Shaping a minibinder against a DUF1825 protein

The target is a DUF1825 domain-containing protein, with this sequence: MSNFFKSEQVQENLQDIFDTYQEIASMTSQLGRMNKEEKLEHIEDCKVLIDKQKTFYGRLCLAASEDSEAADMKTRINALSQAFGYRDLAECMEAMVETLEQAAQREVDGD

Its binding site is mostly helical and rich in nonpolar side chains, with a few polar and charged ones among them. The binder is a 67-residue minibinder that meets it with two helices and their connecting loop.

Starting binder: SEEERKKIEKEREEFDKEFNKEFEKLKEEFKKNGGKFSIELLVKVLKMFIEKTIMDSKFESLLKELD

In silico complex, binder last:
Amino acid sequence: MSNFFKSEQVQENLQDIFDTYQEIASMTSQLGRMNKEEKLEHIEDCKVLIDKQKTFYGRLCLAASEDSEAADMKTRINALSQAFGYRDLAECMEAMVETLEQAAQREVDGD
Amino acid sequence: SEEERKKIEKEREEFDKEFNKEFEKLKEEFKKNGGKFSIELLVKVLKMFIEKTIMDSKFESLLKELD
Repeated sequence: MSNFFKSEQVQENLQDIFDTYQEIASMTSQLGRMNKEEKLEHIEDCKVLIDKQKTFYGRLCLAASEDSEAADMKTRINALSQAFGYRDLAECMEAMVETLEQAAQREVDGD
Repeated sequence: SEEERKKIEKEREEFDKEFNKEFEKLKEEFKKNGGKFSIELLVKVLKMFIEKTIMDSKFESLLKELD
């Protein structure tokens, strides 16, 4: 494992993201049965997950100039984002946040 | 050992196959959704990003320890 991926901070970040995903995935299957307040809370939890992934990606980008495994991982993640038509992961996550913000606005507006 | 290396390489190949199958499904869902996310779809895509990251780093680490 590279110096970047050996970091306790990075490993805790990845574990925290995975744990947060599992909580969110169990609630997403119930989305259609949520009331307004529950939907808004779920939308916010999704934004928190995206923020955690943005933090990881930021660390990865900083490490990529000095750590070849981090550079390879950044390239692979961005290639996945490009398959969805985005320039990189940052642009992909911006689109996800826009979806979440529009959903939250619909709930506020009485939808 | 050589047996351990072959086992890890096989596990990586199986993970990559399953990941690629799921990735293609999500790309098709994205296209069917007009090139836009839904909440359900974005959660699945976020899982894919984190799962690929964790598993790739794990496999690289395991293979380096055998060298």

Every structure and outcome here is computed rather than measured, so real binding may differ. Each candidate is made from the best design so far, the incumbent, and compared with it. Substitutions always refer to the binder.

Q: What does V43Y, in helix 2, do?

A: The modelled interaction gets much weaker. Valine nestles against target Y21, I24 and A25, while the tyrosine variant cannot be placed reliably. The ring may be too large for that spot.

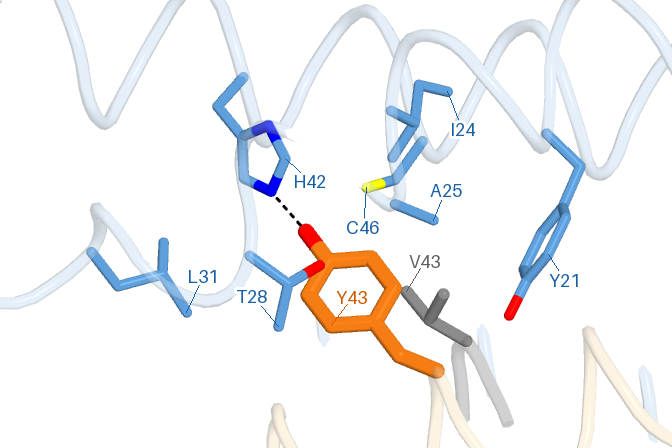
V43Y beside target Y21, I24 and A25, with the old side chain in gray, the new one in orange and target residues in blue. Each close-up shows one of several predicted models, with close polar atoms joined by dashes; the text goes by what most predictions agree on, which may be fewer bonds.

Q: How does L26F/V45A, one substitution in each helix, fare?

A: It is a far poorer predicted binder. Binder L26 only grazes target F84, and V45 rests on target F84 and M96. With no dependable structure for the candidate, added bulk at one position cannot be separated from lost packing at the other.

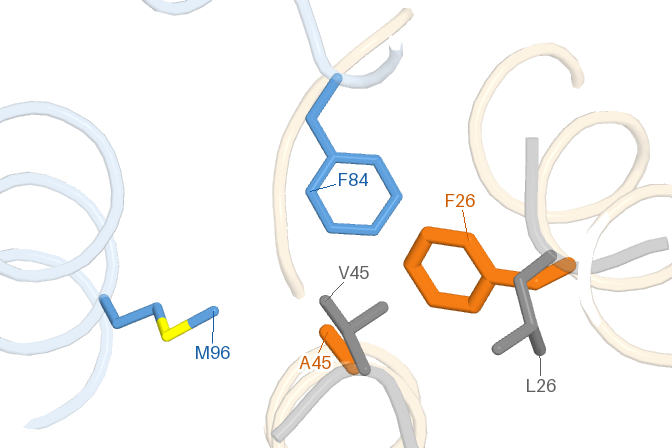
L26F/V45A with target F84 and M96.

Q: What about F23Y/L42W, again spanning both helices?

A: By the model, it is much less likely to bind. Binder F23 lies against target L80, A83 and F84, and L42 against target M96, T99 and L100. The candidate's placement is uncertain, but either a buried hydroxyl or a bulky tryptophan could disturb these largely nonpolar patches.

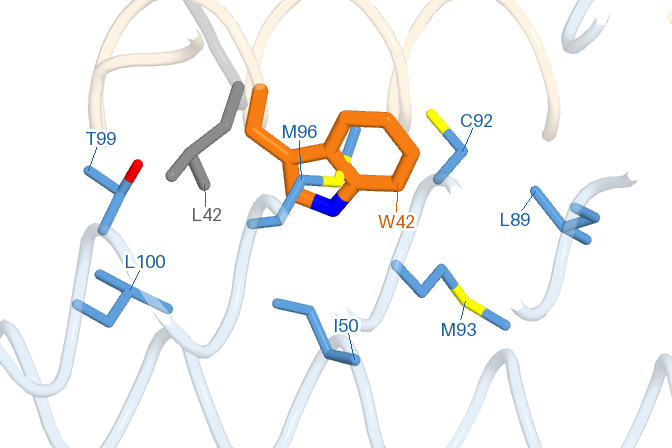
L42W laid onto the earlier design's pose, near target M96, T99 and L100.

Q: What happens when L46K puts a charge in helix 2?

A: Predicted binding is about the same, and the incumbent stays. Lysine keeps leucine's contacts with target L49, I50, Q53 and M96 and adds a hydrogen bond to that glutamine. Its carbon chain probably stands in for leucine while its tip finds a polar partner.

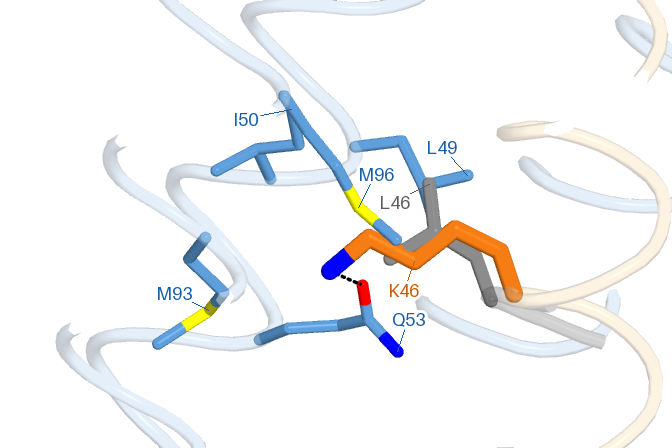
L46K among target L49, I50, Q53 and M96.

Q: Does V45L, in the same helix, make a difference?

A: The modelled interaction gets weaker. Both side chains touch target F84 and M96. Elsewhere, binder F37 gains target F84 and binder D56 loses target M73, but these shifts offer no clear explanation.

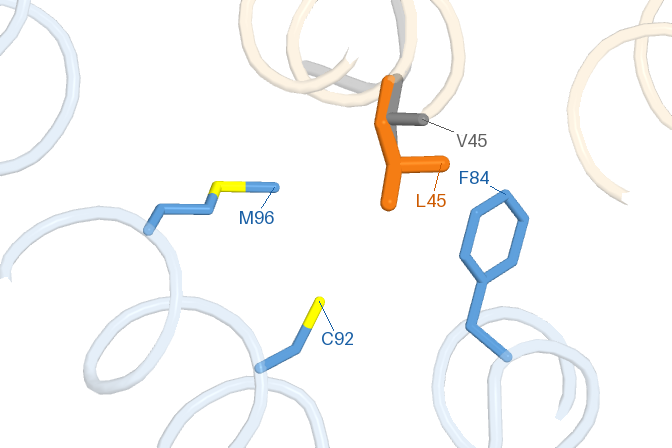
V45L near target F84, C92 and M96.

Q: How does the helix 2 pair L46M/E60Y compare?

A: It makes a much poorer predicted binder. Methionine keeps leucine's partners. Binder E60 hardly reaches target E69, whereas tyrosine lies against it and hydrogen-bonds to target D72. Binder K52 also comes near the similarly positive target R76. Losing a negative charge may hurt, though neither substitution is tested alone.

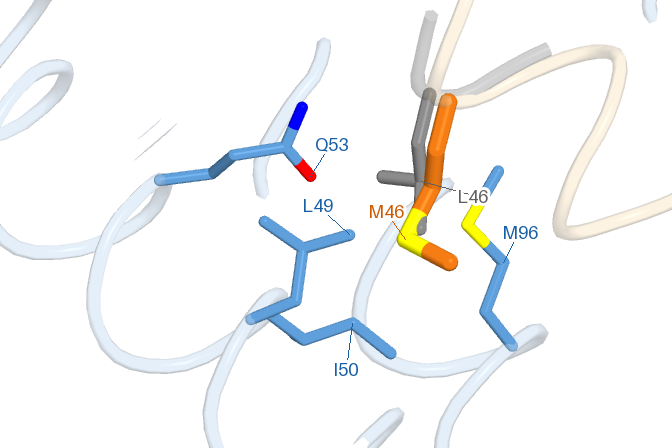
L46M with target L49, I50, Q53 and M96.

Q: What comes of shortening that glutamate with E60D?

A: This candidate is more likely to bind, by the model, and becomes the incumbent. A glancing contact with target E69 gives way to a salt bridge with target R76. The shorter acid seems to position its charge better, outweighing the packing lost between binder S61 and target M1.

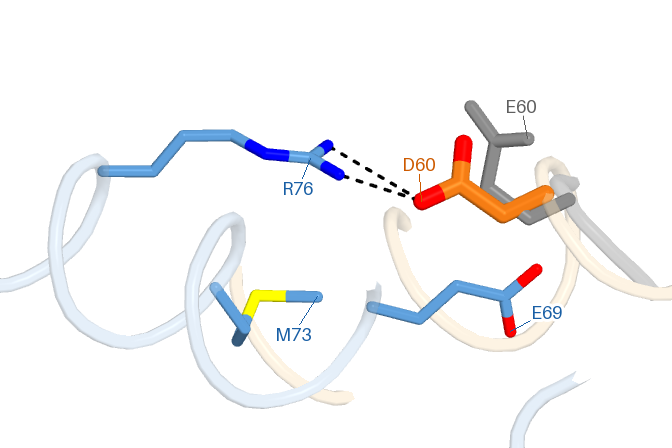
E60D with target E69, M73 and R76.

Q: With E60D in place, what does L42A do in helix 2?

A: The modelled interaction barely changes, so leucine stays. Alanine still touches target M96 but gives up target T99 and L100. Neighbors may compensate: binder F37 gains a backbone hydrogen bond to target T99, and binder I39 reaches target A103.

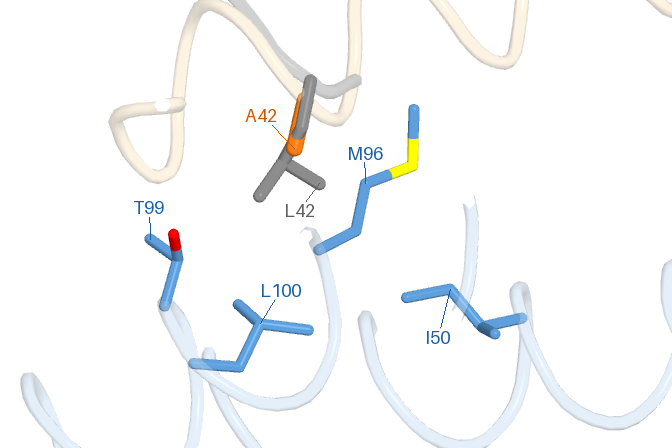
L42A facing target M96, T99 and L100.

Q: And I54F, further along that helix?

A: Predicted binding weakens sharply. Isoleucine touches target L14 and F18, while phenylalanine keeps only the latter. A flat ring apparently fits this surface less well than a branched chain, although both are hydrophobic.

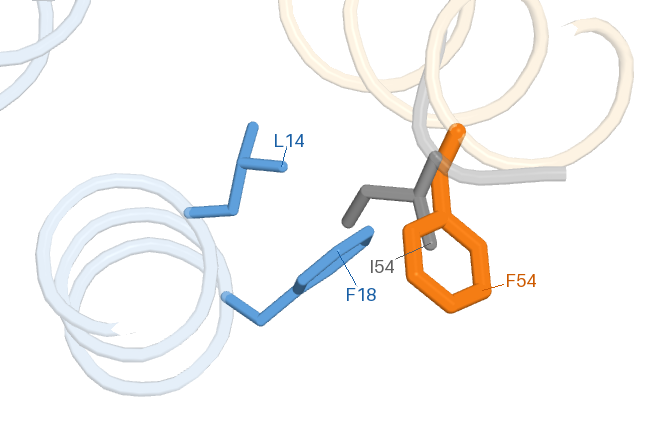
I54F beside target L14 and F18.

Q: What is the effect of T53I, next door?

A: The result is a better predicted binder, and T53I is carried forward. Threonine meets target F56 and M73; isoleucine keeps both and adds target L14 and I77. Binder F49 also gains target I77. Replacing a hydroxyl with hydrocarbon plausibly fills this oily pocket more completely.

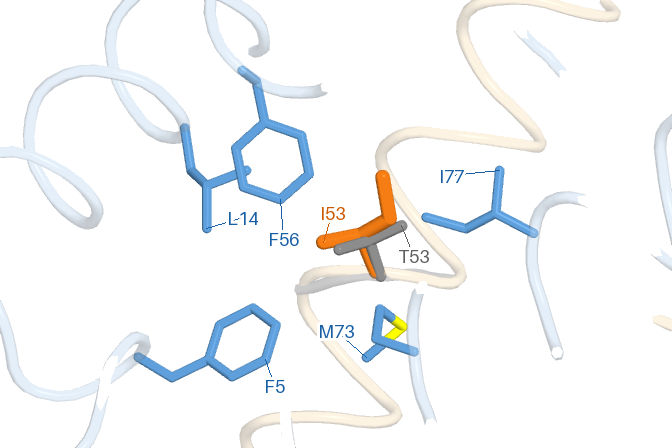
T53I among target L14, F56, M73 and I77.

Q: How does D16N/F23L, in helix 1, turn out?

A: By the model, it is about as likely to bind, and it is not kept. Position 16 has no lasting target contact either way. Leucine at 23 holds target L80 and F84 but loses target A83. New contacts from binder L26 and M48 to the same patch may offset that.

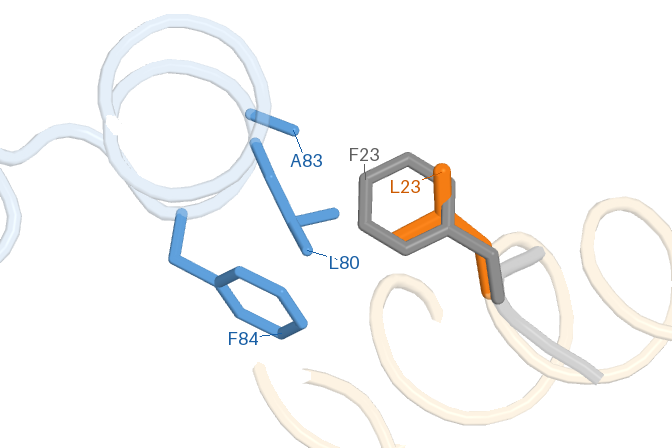
F23L with target L80, A83 and F84.

Q: What if the helix 1 pair is F23L/F30L?

A: The modelled interaction gets stronger, and both join the incumbent. Binder L23 retains target L80, A83 and F84, while L30 keeps target F84 and releases target Y86. Binder L26 now settles on target F84, and binder I50 gains target F18 and Y21. The smaller side chains may let the helices seat better, but the credit belongs to the pair.

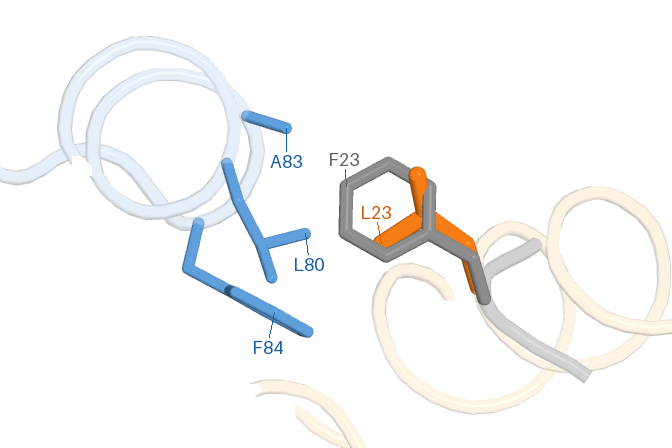
F23L beside target L80, A83 and F84.

Q: Where does V43Y/K47I, in helix 2, lead?

A: To a far poorer predicted binder. Tyrosine leaves valine's partners, target Y21 and I24, for target T28, L31, H42 and C46, and binder I39 loses target L31 and I43. Isoleucine at 47 keeps target Y21 and adds target A25. Since V43Y alone also fares badly, crowding by the ring is the likelier cause.

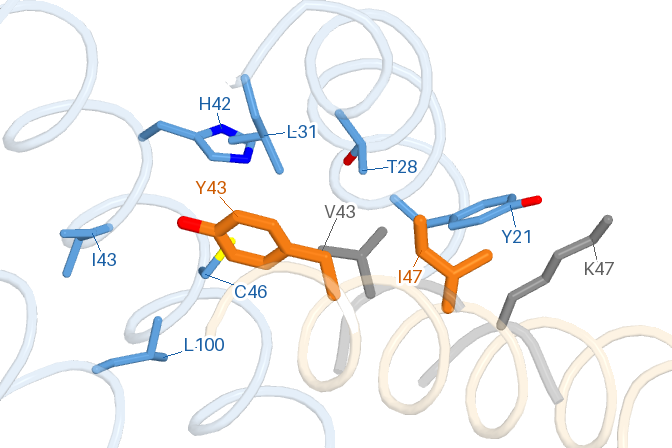
V43Y/K47I near target Y21, T28, L31, H42 and C46.

Q: What does S57L/K64V do toward the end of helix 2?

A: Binding becomes less likely, by the model. Leucine keeps serine's contact with target F5 and adds target M73, but valine forfeits lysine's salt bridge to target E69. That loss may outweigh the added packing, though either substitution could be responsible.

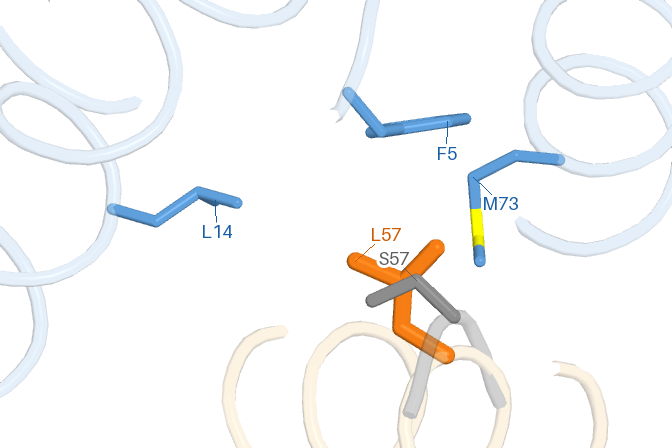
S57L with target F5, L14 and M73.

Q: Does I50L, in the middle of helix 2, matter?

A: The modelled interaction holds roughly steady, and isoleucine stays. Leucine retains target I17 and F18 but not target Y21, and binder I54 loses target F18. A similarly sized hydrophobic chain seems adequate despite these losses.

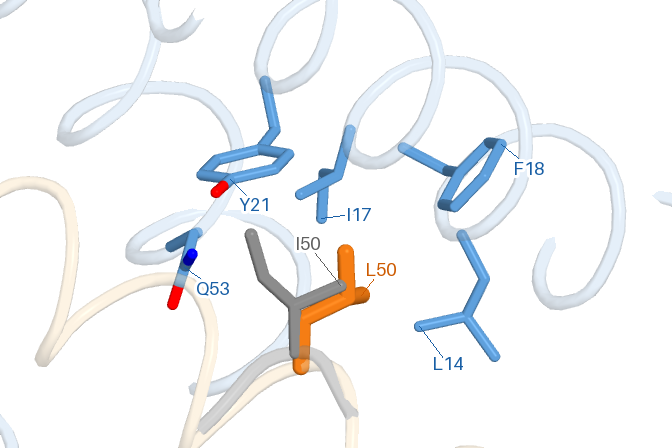
I50L beside target I17, F18 and Y21.

Q: What about K64R, near the binder's C-terminus?

A: It is a comparable predicted binder and does not replace the incumbent. Arginine preserves the salt bridge to target E69 and also leans against that residue. Either positive side chain appears to serve.

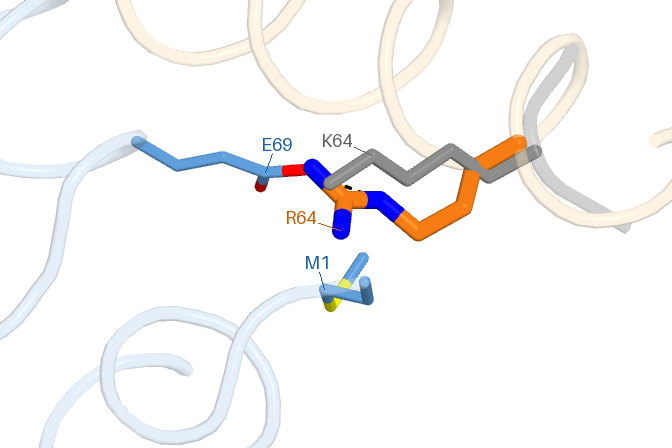
K64R with target M1 and E69.

Q: What follows from R12D/D56R, which reverses a charge on each helix?

A: The model makes binding far less likely. R12D removes a positive charge near target R76, and the aspartate finds no stable partner. D56R turns a salt bridge with that same arginine into a meeting of like charges, which binder K52 joins. Repulsion is a plausible cause, although the substitutions are not separated.

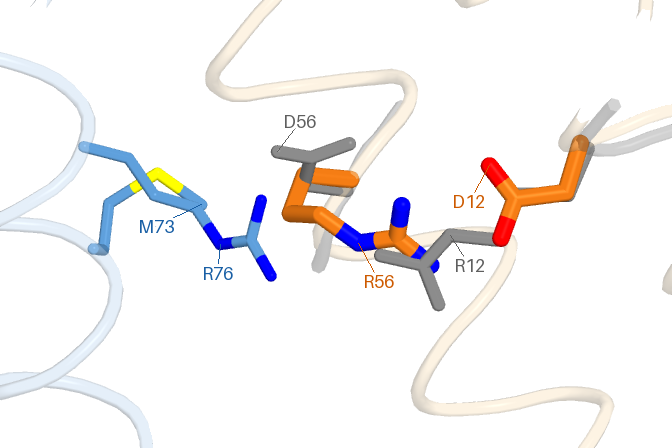
R12D/D56R with target M73 and R76.

Q: How does D60W, in helix 2, fare?

A: The modelled interaction becomes much weaker. Tryptophan rests on target E69, the salt bridge to target R76 disappears, and binder K52 is left in a like-charge approach to that arginine. As with the tyrosine candidate, aromatic packing seems a poor substitute for a well-placed acid.

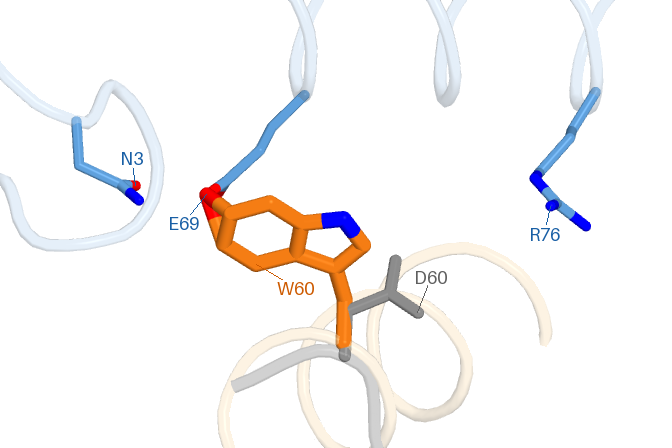
D60W near target N3, E69 and R76.

The best design overall carries F23L/F30L/T53I/E60D. It is a far better predicted binder than the start, with a confidently modelled interface.

Final binder: SEEERKKIEKEREEFDKEFNKELEKLKEELKKNGGKFSIELLVKVLKMFIEKIIMDSKFDSLLKELD

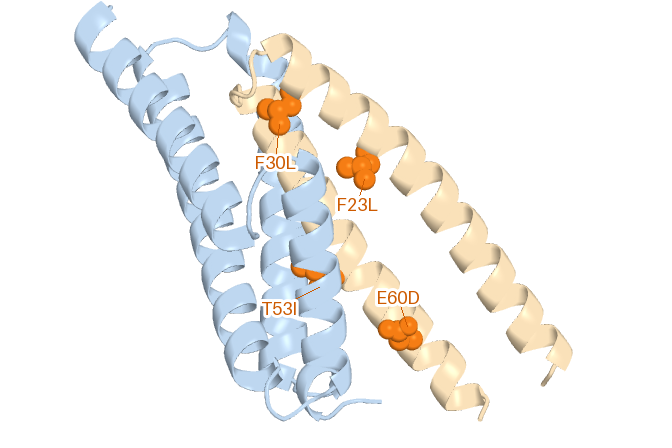
The final complex, with the target in pale blue, the binder in pale orange and side chains that differ from the start as orange spheres.

The predictions favor a closely fitted hydrophobic face along binder helix 2, formed by I39, V43, V45, L46, F49, I50, I53 and I54. Isoleucine suits position 53 better than threonine, while compact valines suit 43 and 45. On helix 1, leucines at 23 and 30 are favored together against the patch around target F84, and binder F37 in the loop covers target Y86, C92 and M96. There is some latitude, since L42A, L46K and I50L each leave predicted binding about level.

Toward the end of helix 2, the predictions favor complementary charges: aspartates at binder positions 56 and 60 for target R76, and lysine or arginine at 64 for target E69. They argue against aromatic rings at binder positions 43, 54 and 60, extra bulk at 45, and combinations that remove those salt bridges or press more positive charge against target R76.